The target was molybdopterin adenylyltransferase from Methanomicrobia.

Target sequence: MIVHIITVSTSRYQKYGPAIHPDLAEDGSGQIILKMIEKANISWTYRLLPDGMELRSAVLELVEIGGDAVILCGGTGLAPLDLTIEAVEPLYEKAIPGFGEVFRMESQREVGTRAMLTRASAGLIRKTPVFCLPGSTGAARLGTALILAELDHILTHVRMN

Starting binder: MKEMVRIARNREISARFYDYLRRIQGLPPSASEGIPTFKSTEELERLFKEFAREHLTEEEKNQ

The predicted pose of the binder on its target:
């Protein structure tokens, strides 16, 4: 099983350039995702990319390479440069709105009404589940836990004929 | 991992390491056609140590 991880951060990309591991970019949220993926005995790729519509082609490239999921972390806020959702959601052939709903429901327990500001989302691009997470360490931990709890089940359904 | 982070912050060295990884994993030279895959951070660190031993000068290792 292979999970592709993309950290989306313009400032981190400007400072560190391309990175293949979160330690190379001081990426605390990426470190959390990676540790949880490794603990689940799942192989991974890691990329650091700036915010922007170029995320669209990066995601499509990973879907074409193959693998079992794509996790994007960062760029989901309300600032003008937060474009992960805008770049990625139009690519979904099937949205998984329940991911964002469960994410916000669980997040509400920790951050209260601030959870309504989160734009976490998931969908299928061809047969590949793609997840967009907020960039905070709490969101990375919660989102990855939800993904790991359901990924095998999702892949079973996606691969039916 | 501290040593890899210190040395690989040099962008020329990190680019050479990324090319090394693509070669040992049988990936094409173009980054758009393949991305190195790892089972663990320990595997990545081990591969960096092999790369450094075979391809870096003592000056590059000590920066």
């Amino acid at each position: 099983m292979i999970v592709h991880i993309i950290t989306v951060s313009t400032s981190r990309y400007q400072k560190y350039g391309p990175a293949i591991h979160p330690d190379l970019a001081e990426d605390g949220s990426g470190q959390i995702i990676l540790k949880m993926i490794e603990k689940a005995n799942i192989s991974w790729t890691y990329r650091l990319l700036p915010d922007g519509m170029e995320l669209r082609s990066a995601v499509l490239e990973l879907v074409e390479i193959g693998g079992d999921a794509v996790i994007l972390c960062g760029g989901t806020g309300l600032a003008p440069l937060d474009l992960t959702i805008e770049a990625v959601e139009p690519l979904y052939e099937k949205a998984i709105p329940g991911f964002g709903e469960v994410f916000r429901m669980e997040s509400q327990r920790e951050v209260g009404t601030r959870a309504m500001l989160t734009r976490a989302s998931a969908g299928l691009i061809r047969k590949t589940p793609v997840f967009c997470l907020p960039g905070s360490t709490g969101a990375a931990r919660l989102g990855t836990a939800l993904i790991l709890a359901e990924l095998d089940h999702i892949l079973t359904h996606v691969r039916m004929n | 991992m501290k040593e890899m982070v210190r040395i690989a912050r040099n962008r020329e060295i990190s680019a050479r390491f990324y090319d090394y990884l693509r070669r040992i994993q049988g990936l094409p030279p173009s980054a758009s056609e393949g991305i190195p895959t790892f089972k663990s951070t320990e595997e990545l660190e081990r591969l960096f140590k092999e790369f450094a031993r075979e391809h870096l000068t003592e000056e590059e290792k000590n920066q």

All structures and outcomes here were computed, and none was confirmed by experiment.

The first candidate put I35R into the starting binder, our initial template. Loop residue I35 had packed against the target's T45, R47, L62 and I65. The predicted call was no difference, so the template stood. Arginine kept contact with R47 and I65, but its positive charge lay near that of R47, possibly cancelling any benefit.

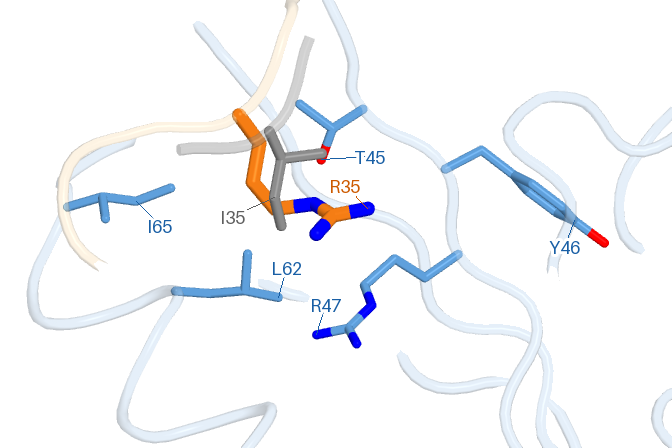
I35R beside target T45, Y46, R47, L62 and I65, with the old side chain gray, the new one orange and target residues blue. The close-ups each come from a single predicted structure, whose polar contacts are dashed; the discussion ignores those that don't recur across predictions.

L44A shortened a leucine in the binder's third helix that rested on target H21. The variant's predicted binding underperformed the template's. Alanine made no lasting target contact, probably because a methyl group could not reach the histidine ring.

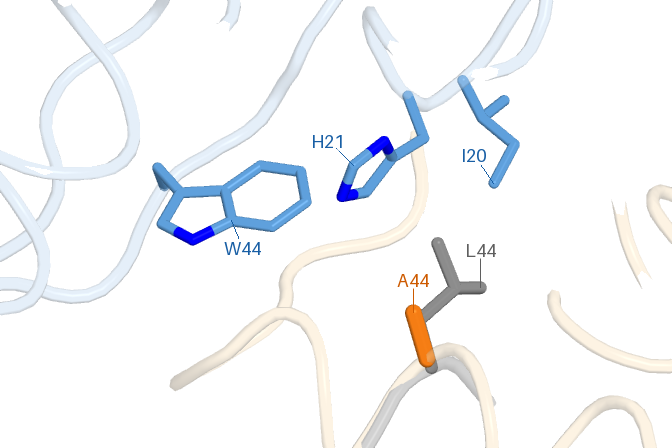
L44A with target I20, H21 and W44.

L27E placed a charge at a binder loop position that had no stable contact with the target. It was predicted to weaken binding. Glutamate made no such contact either, but binder I35 lost its packing on target I65, hinting at an indirect effect on the loop.

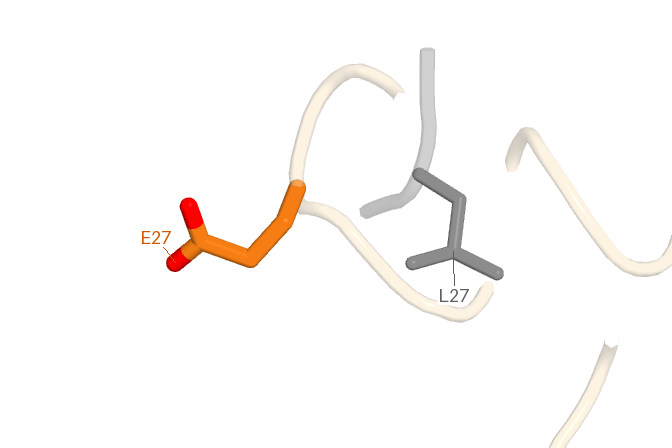
L27E, with no target residue near enough to draw.

L44V swapped the leucine on target H21 for a smaller, branched side chain. Introducing it left predicted affinity about unchanged, and leucine stayed. Valine touched both H21 and target W44, so it apparently retained enough nonpolar bulk where alanine had not.

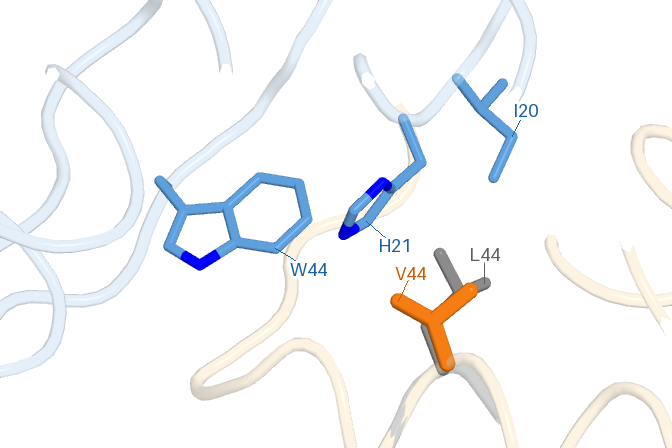
L44V with target I20, H21 and W44.

R11F replaced an arginine in the binder's second helix that grazed the target from Y13 through G17. The computed verdict was worse. Phenylalanine found no steady partner, and its ring may have been ill suited to this largely polar stretch.

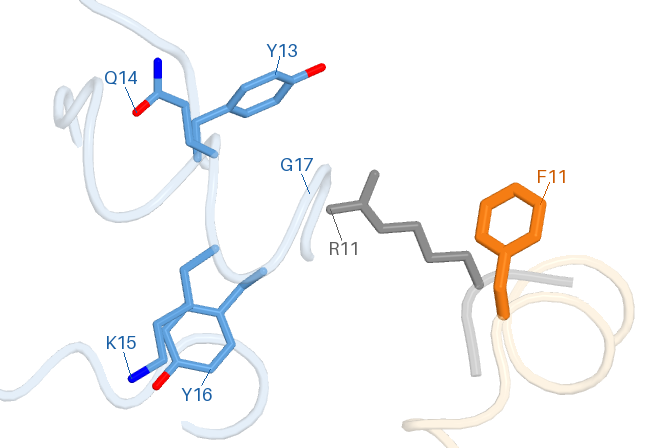
R11F with target Y13 through G17.

E33S removed a charge from the binder's loop, where glutamate only brushed target I65. The variant's modelled binding paralleled the template's, and it was not kept. Serine lightly touched target E61 and I65, while binder I35 slipped off I65. Neither side chain seemed to contribute much in this pose.

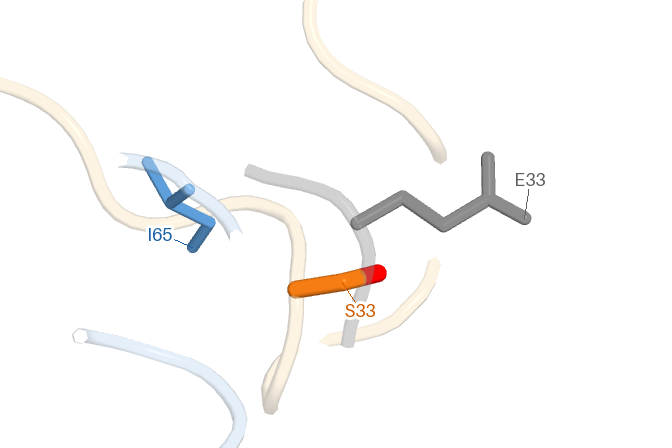
E33S with target I65.

V5A trimmed a valine in the binder's first helix that packed against target D23. The computation predicted weaker binding. Alanine only skimmed D23 and L24, and although binder M1 gained contact with L24, this apparently did not make up for the lost packing.

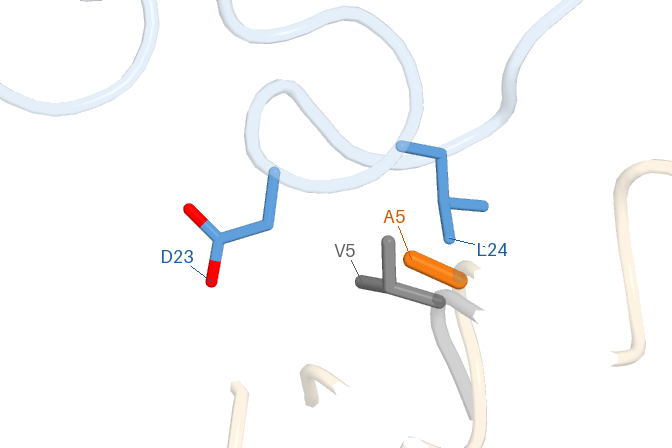
V5A with target D23 and L24.

R11Q returned to the binder arginine lying loosely along target Y13 through G17. Predicted affinity stayed about level, and arginine was retained. Glutamine, like phenylalanine, made no steady contact, so the contacts did not explain why they fared differently. A flexible, polar side chain may simply have been easier to accommodate.

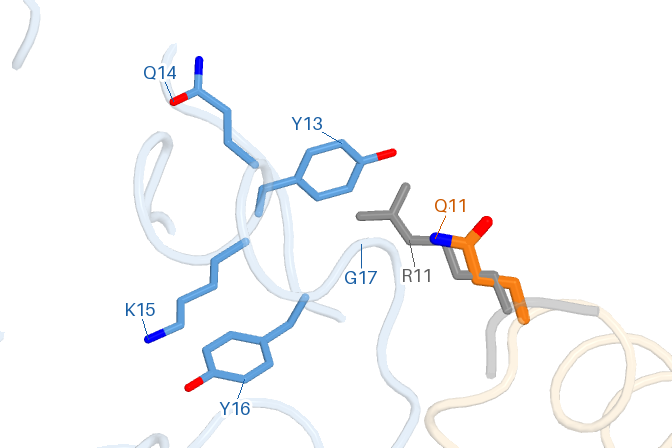
R11Q with target Y13 through G17.

Y18M exchanged a tyrosine in the binder's second helix that leaned on target I20. The predicted call was no difference, leaving the template as it was. Methionine also packed on I20, suggesting that nonpolar contact mattered more here than the ring or hydroxyl.

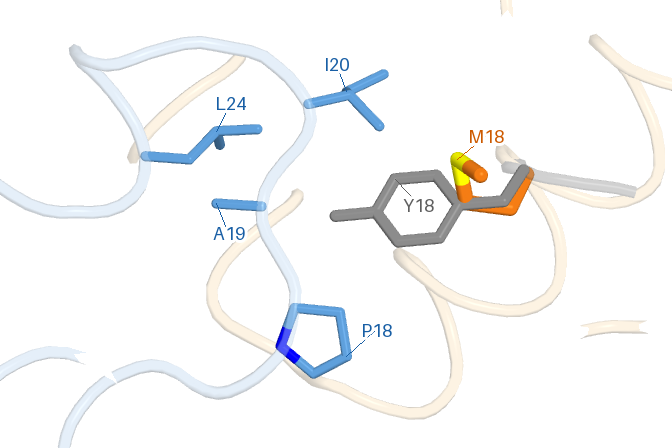
Y18M with target P18, A19, I20 and L24.

R9L replaced the first-helix arginine that formed a salt bridge with target E26. The variant fell behind the template in predicted binding. Leucine packed on target Y16 but could not pair with a charge, and binder F17 and I35 lost contact with target I20 and I65, respectively. The new packing probably failed to cover these losses.

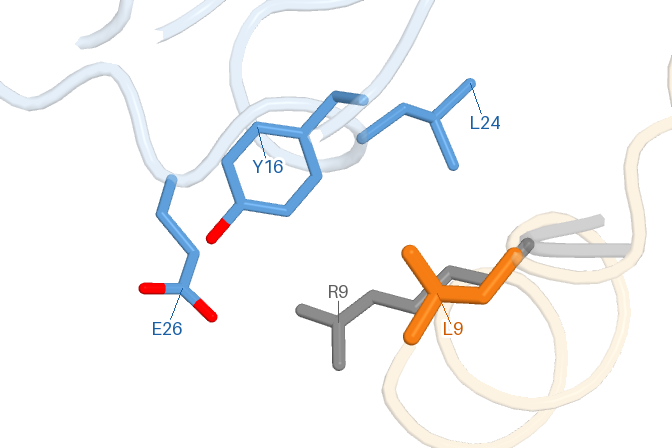
R9L with target Y16, L24 and E26.

A8G removed a methyl group in the binder's first helix that just reached target L24. It was predicted to weaken binding. Glycine had no steady contact, and its backbone flexibility may also have destabilized the helix.

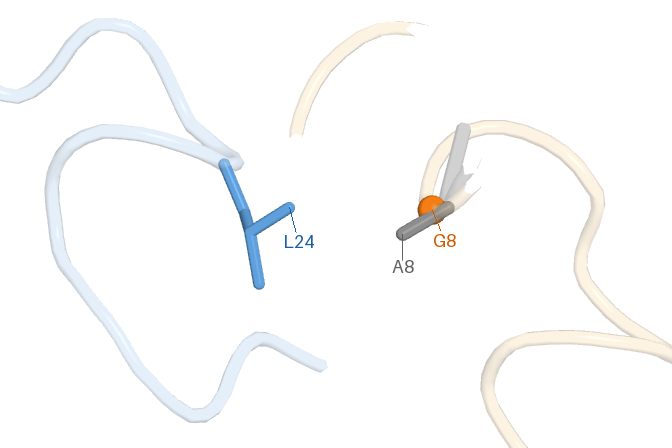
A8G with target L24.

P36F put an aromatic side chain in place of a binder loop proline that grazed target W44 and T45. Introducing it increased predicted affinity, and this candidate became the template. Phenylalanine packed on target I20, binder S32 gained a hydrogen bond to target E61, and the backbone of binder G34 gained one to target T45. Meanwhile, the binder's R9 lost its salt bridge to E26, F17 left I20, and I35 left T45. The gain plausibly came from covering I20 with a ring and letting the loop settle differently without proline.

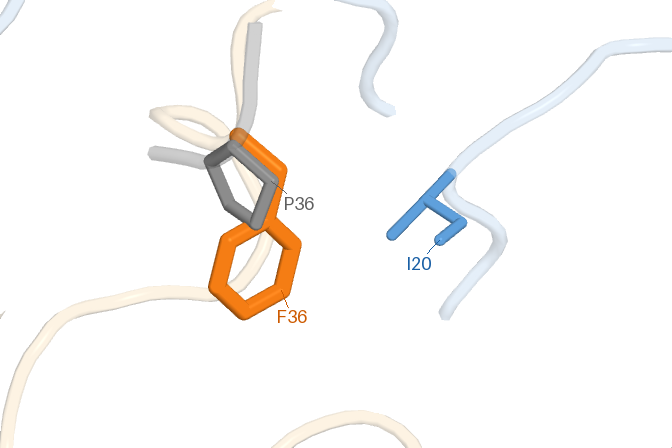
P36F with target I20.

On this template, L44D put a carboxylate where the binder's leucine packed on target H21. The predicted call was far worse. No reliable bound arrangement emerged, so there were no new contacts to interpret. Burying a charge at a site that had accepted leucine and valine was probably costly.

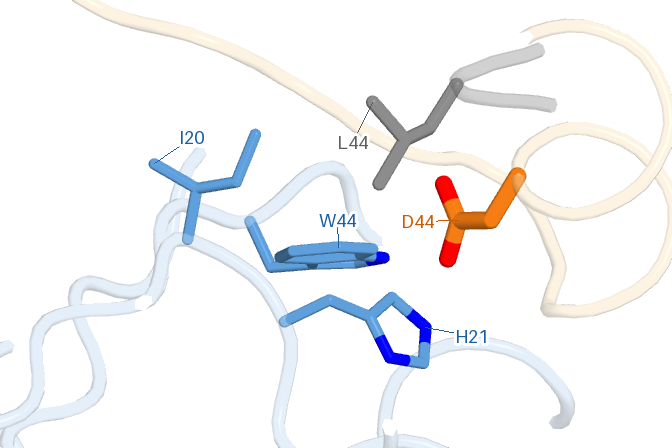
L44D with target I20, H21 and W44.

T41V replaced a hydroxyl with a methyl in the binder's third helix. Threonine had hydrogen-bonded to target H21 and E38, packed on H21 and bonded to E38 through its backbone as well. The variant's predicted binding underperformed the template's. Valine preserved the packing and backbone bond but lost the side-chain bonds. Binder R11 and Y18 gained hydrogen bonds to the target backbone at K15 and P18, respectively, yet the missing hydroxyl seemed to count for more.

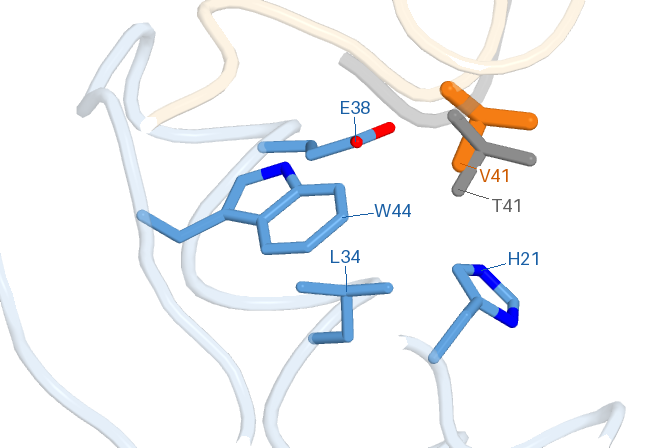
T41V with target H21, L34, E38 and W44.

I35R was then tried alongside F36, in a template where the binder's isoleucine packed only on target I65. It was predicted to strengthen binding and was carried forward. Arginine still packed on I65, without the earlier close approach to target R47. Binder R9 regained its salt bridge with E26, and binder R11 hydrogen-bonded to the backbone of target Q14 and K15. The rearranged loop may have let a previously neutral mutation improve the fit elsewhere.

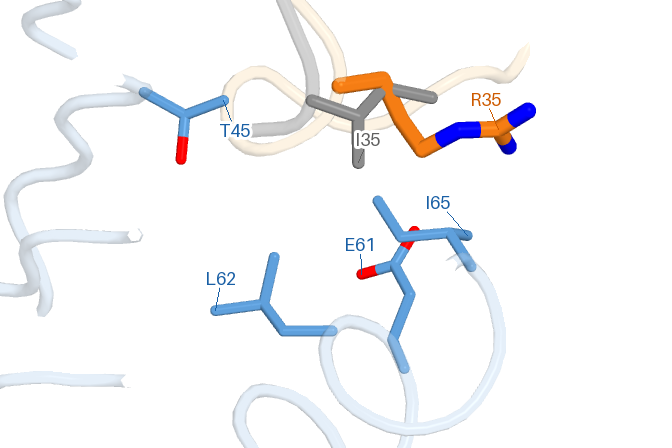
I35R with target T45, E61, L62 and I65.

F36Y added a hydroxyl to the binder ring resting on target I20. Introducing it decreased predicted affinity. Tyrosine still packed on I20, but binder M4 lost contact with target L24, and binder R11 lost its bonds to Q14 and K15. Accommodating the hydroxyl may have shifted the binder.

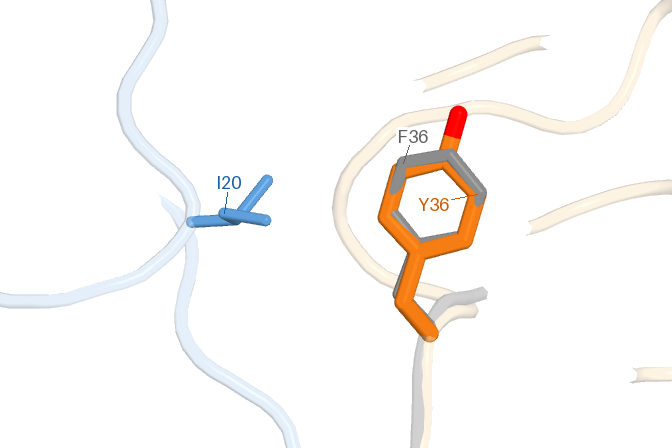
F36Y with target I20.

The best design combined P36F and I35R. Its predicted binding was far better than the starting binder's, and its interface was modelled with confidence.

Final binder: MKEMVRIARNREISARFYDYLRRIQGLPPSASEGRFTFKSTEELERLFKEFAREHLTEEEKNQ

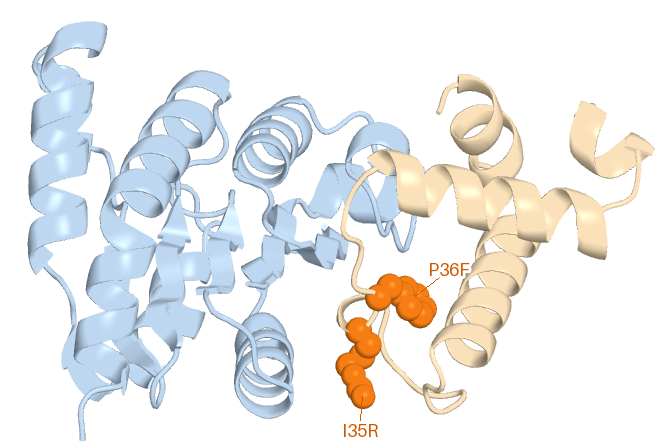
The final complex, with the target pale blue, the binder pale orange and the side chains that differ from the start shown as orange spheres.

Overall, the predictions favored nonpolar cover for the target's I20 and H21. On the binder, that meant phenylalanine rather than proline or tyrosine at 36, tyrosine or methionine at 18, and leucine or valine at 44. They also favored threonine at 41, bonding to target H21 and E38, and arginine at 9, facing target E26. Binder V5 and A8 were best left untrimmed against target D23 and L24, position 11 preferred a polar side chain, and arginine at 35 helped only once F36 was present.

Other binder contacts in the final model included F38 on target I20 and W44, with a backbone hydrogen bond to W44, as well as S32 bonding to target E61 and E33 pairing with target R47. None of these was tested by mutation in that design. The predictions argued most strongly against aspartate at binder position 44, and also against alanine there, glutamate at 27, phenylalanine at 11, and giving up the polar partners of target E26 and E38 for nonpolar side chains.